The binder covered a mostly strand-built face of a zinc ribbon domain-containing protein from Gammaproteobacteria. Leucines and a phenylalanine lay there among acidic and basic side chains, with polar loops at the margins.

The target sequence was: MTRNNATSSYDCPHCGQSLSQTAHGQQWHCAHCEQDYLERVLCPTCQSPLEVLKACGAVDYFCPQCNSLQSKRQVIYQLQSI

The starting binder, an antibody Fv, was: VH: DVQLQESGPSLVKPSQTLSLTCSVTGDSVRVKFASWIRKFPGNRLEYMGYVVDPDRTNYNPSLKSRISITRDTSKNQYYLDLNSVTTEDTATYYCANLQLAYWGQGTLVTVSA VL: DIVLTQSPATLSVTPGNSVSLSCRASQSVIIILHWYQQKSHESPRLLIKYANERESGIPSRFRGRGRGTRFRLSINSVETEDFGMYFCQQNNDGQYTFGGGTKLEIK

Here is the predicted structure of the unmutated complex.
């Protein structure tokens, strides 16, 4: 699942219904399945977890495996059930 | 293997600037951005910050007026400057990668008249 | 700022017994909570990331759990090499903070 905007919505990977975002922004909830998810960010090239660099109101994503910065429009957003 | 090593003076006088260097060797690809952390006497850890580019930093707000973190990518070195130190800045200083999975050995810096 | 409060401050245990260390966050960190071990004169060692994921090379007797504001680190059948300081650390939303630590010592 690829999206290029943090305000995008998700469909539940189990039941397909829309997820609701919690107050902290990285947690998503399926009311139908009563399941919570953490949003994680992966490298579009090698799918390794990205390092998140927050500085001066900007967010960058760095892949240590590829030694490269990744555009937030190209990163892979993945839901991890919690 | 990745190795990080802190270097610099072990004794600094009050009101001076503490300056430390973090050198990264081995698989330096895995440490492109480094953090600074310090441990005070009494085992309290404090995250200090990191730098992405010269104009884009992430500093602990309590240090923001006194801290400067820079890097030299050609040398795989990262630098910490802490201005106007007091005895309360006595600590062991570490550098680490952003995930805090690889740490240097630490260097004790004592601030004393 | 998110404050992490660890308890107890000191935990005395006889090798072979099991222990559980607590970390409480002042507001939710979801599962973005990590555990470190630090022995005397050594650098911190990452044990557990994202509440329950053991770092490579960490023995299975170390287990993490929790989410939101309450987290625990369990050590089953403590070994003599396990004595030292344990810290929780969070970096939810790009700010990094550490707990005050729990000292695990021989009873």
């Amino acid at each position: 699942m690829t999206r290029n905007n943090a305000t995008s919505s998700y469909d539940c990977p189990h039941c397909g219904q829309s997820l609701s975002q919690t107050a902290h922004g990285q947690q998503w909830h399926c009311a139908h399945c009563e399941q919570d998810y953490l949003e994680r960010v992966l490298c579009p090239t090698c799918q390794s977890p990205l390092e998140v660099l927050k500085a001066c109101g900007a967010v960058d994503y760095f892949c240590p495996q590829c030694n490269s910065l990744q555009s937030k429009r190209q990163v892979i957003y993945q839901l991890q059930s919690i | 293997d990745v190795q990080l090593q802190e270097s610099g003076p072990s004794l600094v006088k009050p009101s001076q600037t503490l300056s430390l260097t973090c050198s990264v060797t081995g698989d330096s690809v895995r440490v492109k951005f480094a953090s600074w952390i310090r441990k005070f006497p009494g085992n309290r850890l404090e995250y200090m910050g990191y730098v992405v580019d010269p104009d884009r930093t992430n500093y602990n707000p309590s240090l923001k007026s006194r801290i400067s973190i820079t890097r030299d990518t050609s040398k795989n070195q990262y630098y910490l400057d802490l201005n106007s130190v007091t005895t309360e800045d006595t600590a062991t200083y570490y550098c680490a990668n952003l995930q805090l999975a690889y740490w240097g050995q630490g260097t004790l810096v004592t601030v004393s008249a | 700022d998110i404050v992490l409060t660890q308890s107890p401050a000191t935990l005395s245990v006889t090798p072979g017994n099991s222990v559980s260390l607590s970390c409480r966050a002042s507001q939710s960190v979801i599962i973005i909570l990590h555990w470190y071990q630090q022995k005397s004169h050594e650098s911190p060692r990452l044990l557990i990331k994202y509440a329950n994921e053991r770092e490579s090379g960490i023995p299975s007797r170390f287990r993490g759990r929790g989410r939101g504001t309450r987290f625990r680190l369990s050590i089953n059948s403590v070994e003599t090499e396990d004595f030292g300081m344990y810290f929780c650390q969070q970096n939810n939303d790009g700010q990094y903070t550490f707990g005050g630590g729990t000292k695990l010592e021989i009873k």

All structures were modelled, and every outcome was a calculated change in binding rather than a measurement. Numbering runs sequentially along each chain. Binder residues are marked heavy or light, and unmarked residues belong to the target. Each variant was built on, and compared with, the best design so far, called the parent.

Light Ser28Thr/Asn92Val was predicted to improve binding and became the parent. The old residues, in CDR-L1 and CDR-L3, had only grazed the loop carrying His24. Light Thr28 made a backbone hydrogen bond to His24, while light Val92 rested against that histidine and made a backbone hydrogen bond to Gln26. Light Asp93 traded its Lys54 salt bridge for a hydrogen bond to His24. The branched side chains may have settled the binder against this loop, though neither could be credited alone.

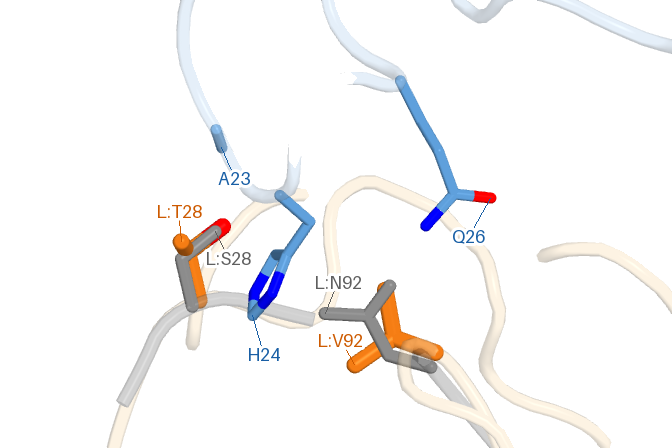
Light Ser28Thr/Asn92Val is shown near Ala23, His24 and Gln26, with old side chains gray, new ones orange and target residues blue. These views use one predicted model apiece and draw its polar contacts as dashes; the text goes by what most predictions agree on, which may be fewer bonds.

Heavy Thr57Asp/Leu98Ile was superior by the score and was carried forward. In CDR-H2, heavy Asp57 skimmed Ala55 and Cys56 just as the threonine had. In CDR-H3, heavy Ile98 kept the leucine's nonpolar contact with Leu53 but lost the one with Glu51. These contacts did not explain the gain.

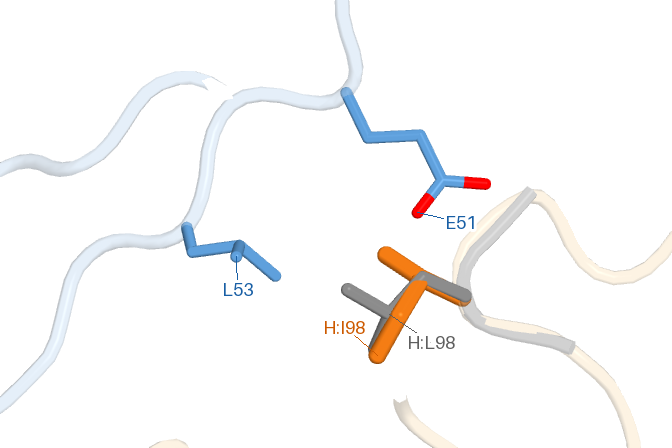
Heavy Leu98Ile is shown with Glu51 and Leu53.

Heavy Tyr50His with light Asp93Ser was expected to be a far weaker binder. Heavy Tyr50, in CDR-H2, had lain against Leu53 and hydrogen-bonded to the Lys54 backbone, while light Asp93 had engaged His24. Both replacements were smaller and might have fallen short of those partners, but no reliable pose emerged to show it.

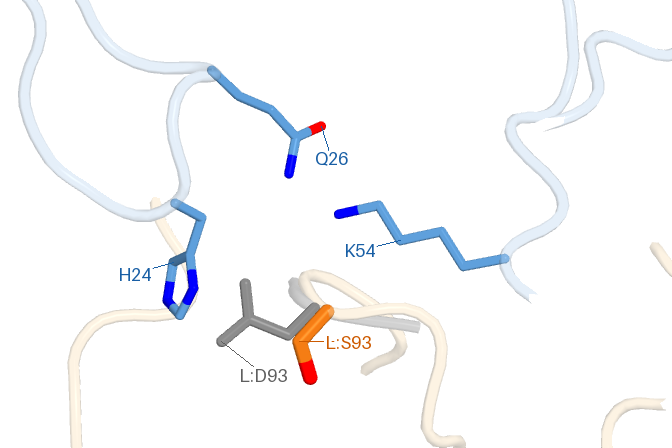
Light Asp93Ser is shown with His24, Gln26 and Lys54.

Heavy Ile98Leu with light Val92Asn was predicted to impair binding severely. The edits removed the isoleucine beside Leu53 and the valine beside His24, and the complex could not be modelled with confidence. Since both restored starting residues, the size of the loss was not readily explained.

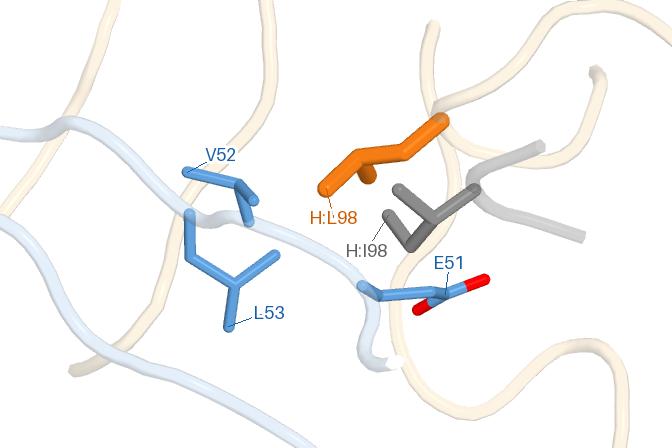
Heavy Ile98Leu is shown with Glu51, Val52 and Leu53.

Heavy Gln99Pro with light Tyr96Arg was expected to help, and this variant took over as parent. Heavy Pro99 kept the glutamine's contact with Glu51 and also reached Pro64. In CDR-L3, light Arg96 formed a salt bridge with Glu51, where the tyrosine had made no lasting contact. Heavy Val29 and heavy Lys32 gained backbone hydrogen bonds to Asn67, although light Asp93 let go of His24. Charge pairing and a stiffer CDR-H3 were both plausible contributors.

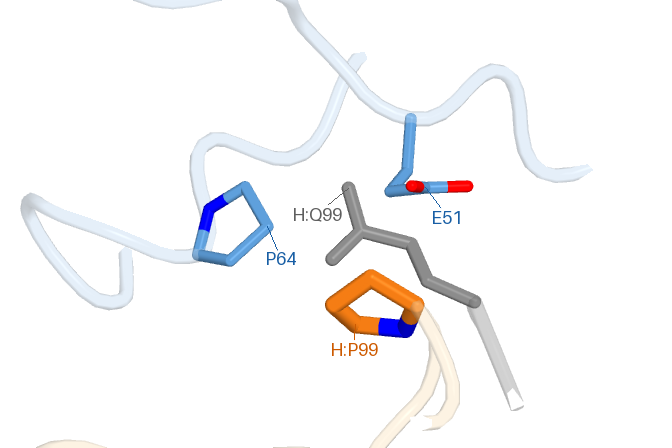
Heavy Gln99Pro is shown with Glu51 and Pro64.

Heavy Val52Tyr/Leu100Gln was about level by the score, so the parent stayed. In CDR-H2, the valine had touched Leu53. The larger tyrosine also reached Ala55, Asp60 and Leu69 and hydrogen-bonded to Asp60, but heavy Arg56 lost its salt bridge to that aspartate. One interaction may simply have replaced another. Heavy position 100 had no stable contact either way.

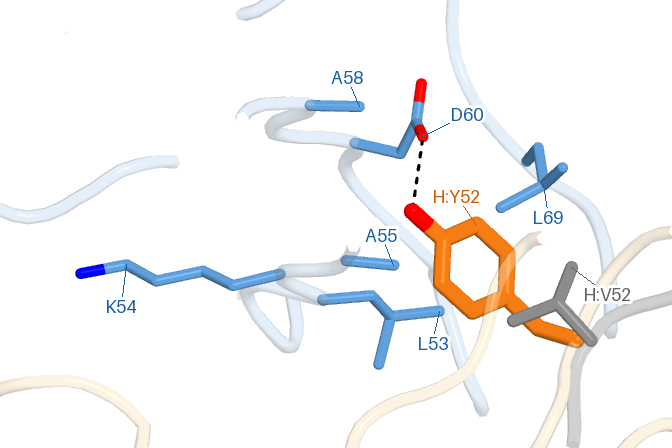
Heavy Val52Tyr is shown with Leu53, Ala55, Asp60 and Leu69.

Light Ile32Thr/Tyr50Leu was expected to hurt badly and was dropped. Light Ile32, in CDR-L1, had leaned on Leu38, which the smaller, more polar threonine no longer held. Light Tyr50, in CDR-L2, had lain against Arg40, which the leucine hardly reached. An aromatic face suits arginine's flat, charged end, so both edits probably gave up a good fit. The bond from light Val92 to Gln26 also disappeared.

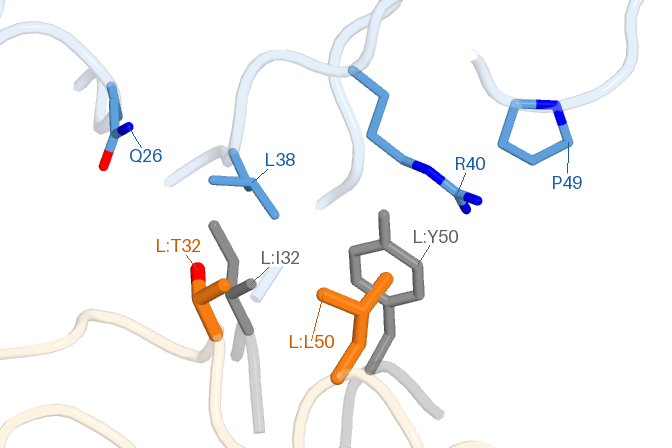
Light Ile32Thr/Tyr50Leu is shown with Gln26, Leu38, Arg40 and Pro49.

Heavy Val52Tyr/Asp53Ser left predicted binding essentially unchanged and was not kept. The tyrosine again hydrogen-bonded to Asp60, while neither residue at heavy position 53 engaged the target. This time heavy Phe33 and heavy Ile98 lost contact with Leu53, suggesting that the added bulk came at its neighbours' expense.

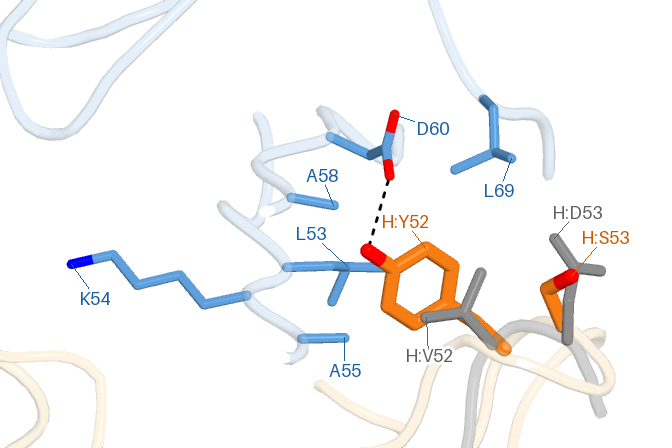
Heavy Val52Tyr/Asp53Ser is shown with Leu53, Ala55, Asp60 and Leu69.

Heavy Tyr50Arg with light Ile30Gln was far inferior by the score and yielded no trustworthy pose. A positive charge replaced the ring beside Leu53 and Lys54. In CDR-L1, a polar amide replaced the isoleucine that had nestled among Ala23, His24, Gln26, Gln27 and Leu38. Either loss of nonpolar surface could have been responsible.

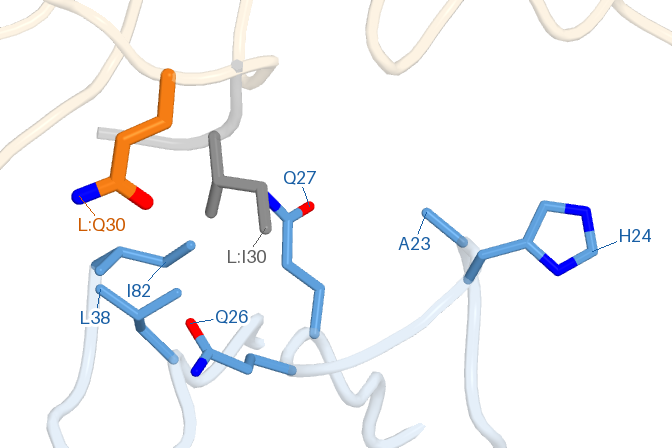
Light Ile30Gln is shown with Ala23, His24, Gln26, Gln27 and Leu38.

Heavy Phe33Leu/Asn58Tyr was expected to be a weaker binder than the parent. Heavy Phe33, in CDR-H1, had spanned the hydrophobic patch of Leu53, Phe62 and Leu69, whereas leucine reached only Phe62. In CDR-H2, heavy Tyr58 merely brushed Lys54 and Ala55, without the asparagine's hydrogen bond to the Lys54 backbone. Both losses likely mattered.

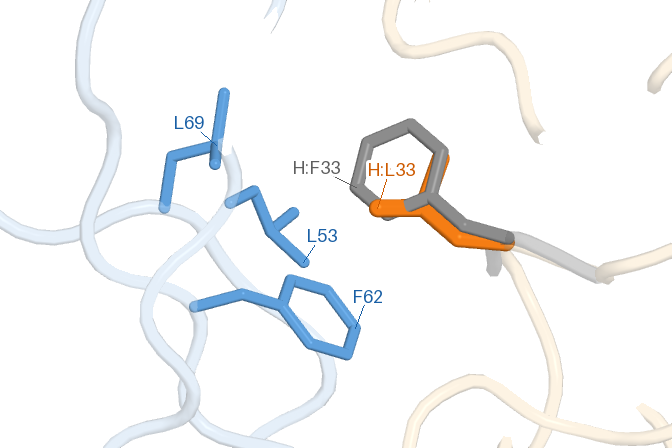
Heavy Phe33Leu is shown with Leu53, Phe62 and Leu69.

Light Tyr50Gln/Arg96Lys was predicted to impair binding. The glutamine did not keep the tyrosine's hold on Arg40, and the salt bridge from light Glu53 to Arg40 went too. Light Lys96 retained the positive charge but not the bridge to Glu51, perhaps because it lacked arginine's reach and forked hydrogen-bonding tip.

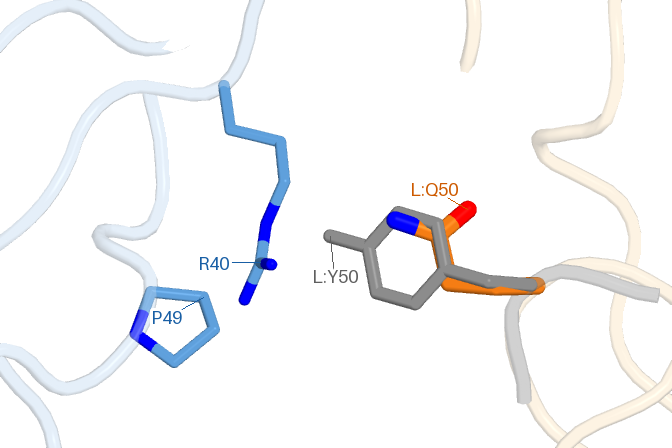
Light Tyr50Gln is shown with Arg40 and Pro49.

Light Ile32Tyr/Asn91Glu was expected to hurt greatly. Despite its size, light Tyr32 only grazed Gln26 and Leu38, losing the isoleucine's fit. In CDR-L3, light Glu91 put a negative charge near Glu51, where the asparagine had been neutral. The binder shifted, and heavy Phe33 came off Leu53. Repulsion and poorly placed bulk were both possible causes.

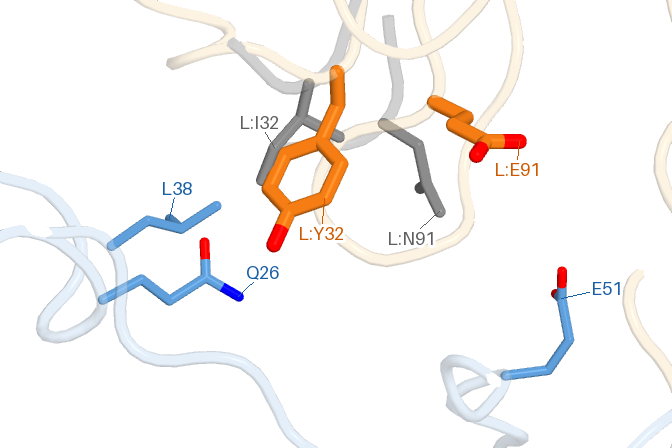
Light Ile32Tyr/Asn91Glu is shown with Gln26, Leu38 and Glu51.

With heavy Phe33Asp and light Val92Asn, the design was expected to be a much weaker binder, and its placement was uncertain. Aspartate would have brought a small, charged group to the patch that the phenylalanine had covered, where shedding water is costly. The valine beside His24 was also gone, as in an earlier variant without a dependable pose, so the aspartate could not take all the blame.

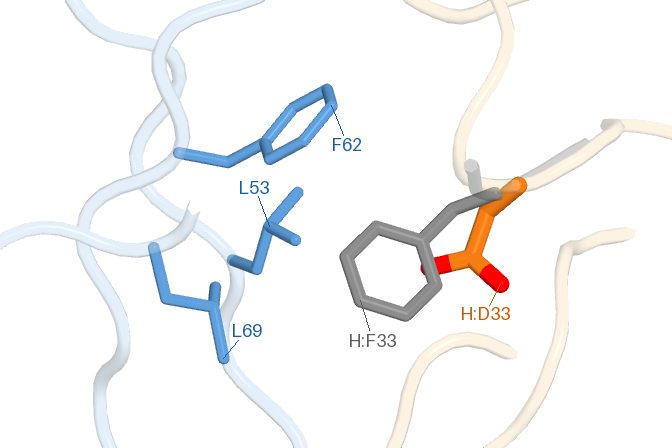
Heavy Phe33Asp is shown with Leu53, Phe62 and Leu69, with the variant laid onto the parent's pose.

Heavy Tyr50Val with light Thr28Val was markedly inferior by the score. Heavy Val50 kept neither the tyrosine's contact with Leu53 nor its bond to Lys54. Light Val28, shaped like threonine but without its hydroxyl, lost the backbone bond to His24 and only skimmed Gln27. Light-chain contacts with Leu38, Arg40 and Ile82 were also disturbed, suggesting a wider rearrangement.

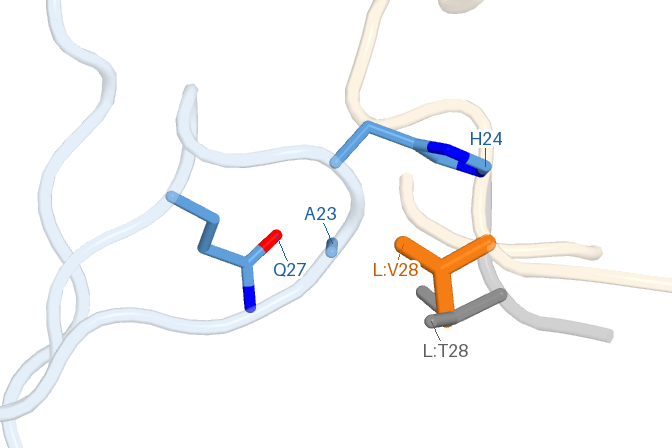
Light Thr28Val is shown with Ala23, His24 and Gln27.

Heavy Tyr50Leu/Arg56Lys was expected to hurt. Heavy Lys56, in CDR-H2, preserved the arginine's salt bridge with Asp60. Heavy Leu50, however, scarcely met Leu53 and had no hydroxyl to offer the Lys54 backbone. That made the missing tyrosine the likelier cause, although the edits were not tested separately.

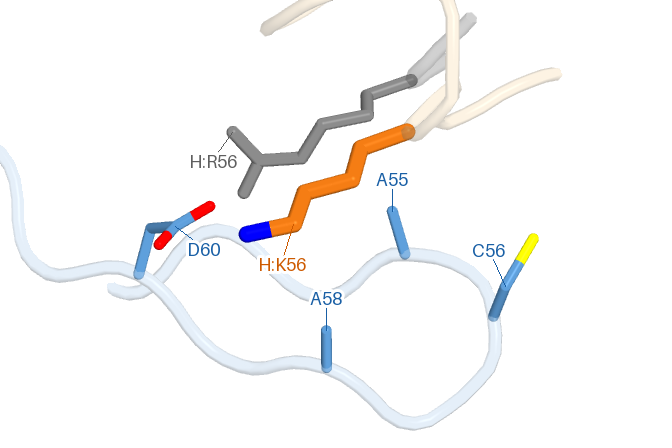
Heavy Arg56Lys is shown with Ala55, Cys56, Ala58 and Asp60.

Heavy Phe33Met/Asp55Tyr was inferior by the score. Methionine retained Leu53 and Phe62 but missed Leu69, and heavy Lys32 and heavy Ile98 lost their contacts with Phe62 and Leu53, respectively. Heavy Tyr55, in CDR-H2, only brushed Cys56, as the aspartate had. A flexible chain apparently covered the patch less well than a broad ring.

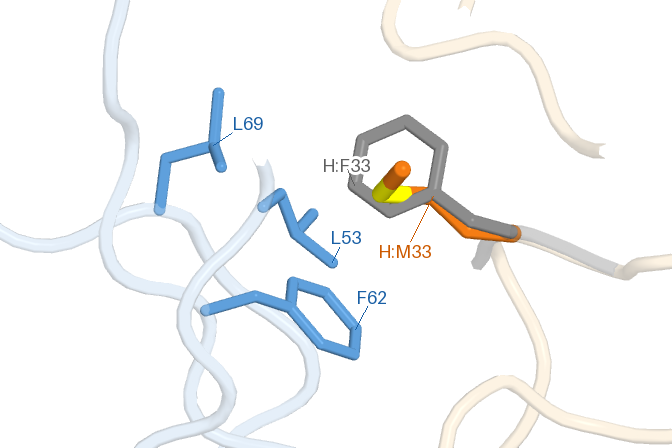
Heavy Phe33Met is shown with Leu53, Phe62 and Leu69.

The best design therefore carried heavy Thr57Asp/Leu98Ile/Gln99Pro and light Ser28Thr/Asn92Val/Tyr96Arg. It was expected to be a far stronger binder than the start, and its interface was modelled with moderate confidence.

Its sequence was: VH: DVQLQESGPSLVKPSQTLSLTCSVTGDSVRVKFASWIRKFPGNRLEYMGYVVDPDRDNYNPSLKSRISITRDTSKNQYYLDLNSVTTEDTATYYCANIPLAYWGQGTLVTVSA VL: DIVLTQSPATLSVTPGNSVSLSCRASQTVIIILHWYQQKSHESPRLLIKYANERESGIPSRFRGRGRGTRFRLSINSVETEDFGMYFCQQNVDGQRTFGGGTKLEIK

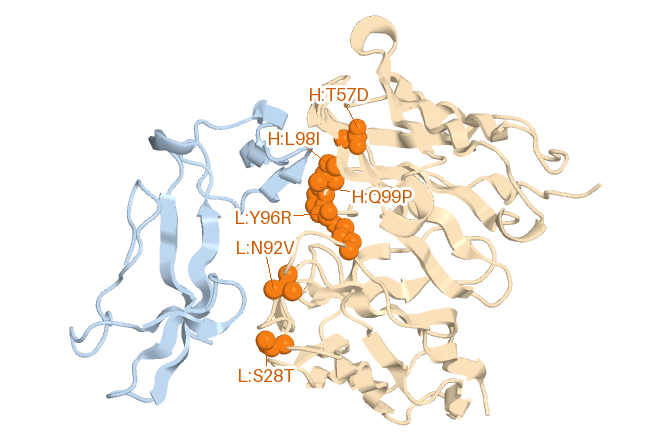
The whole final complex is shown with the target pale blue, the binder pale orange and side chains that differ from the start as orange spheres.

Because edits came in pairs, the preference at each position remained an inference. Over Leu53, Phe62 and Leu69, the predictions favored aromatic cover from heavy Phe33 and heavy Tyr50, with the tyrosine and heavy Asn58 bonding to the Lys54 backbone. Around Leu38 and the His24 loop, they favored compact branched residues: light Thr28, light Ile30, light Ile32 and light Val92. Near Glu51, they favored light Arg96 alongside heavy Ile98 and heavy Pro99. Arg40 was best met by the ring of light Tyr50 and the charge of light Glu53, and Asp60 by a basic residue at heavy position 56.

Extra bulk at heavy position 52 brought no predicted gain. The predictions argued against giving up the aromatic rings, putting polar groups on the hydrophobic patches, swapping light Arg96 for lysine, or placing an acid beside Glu51.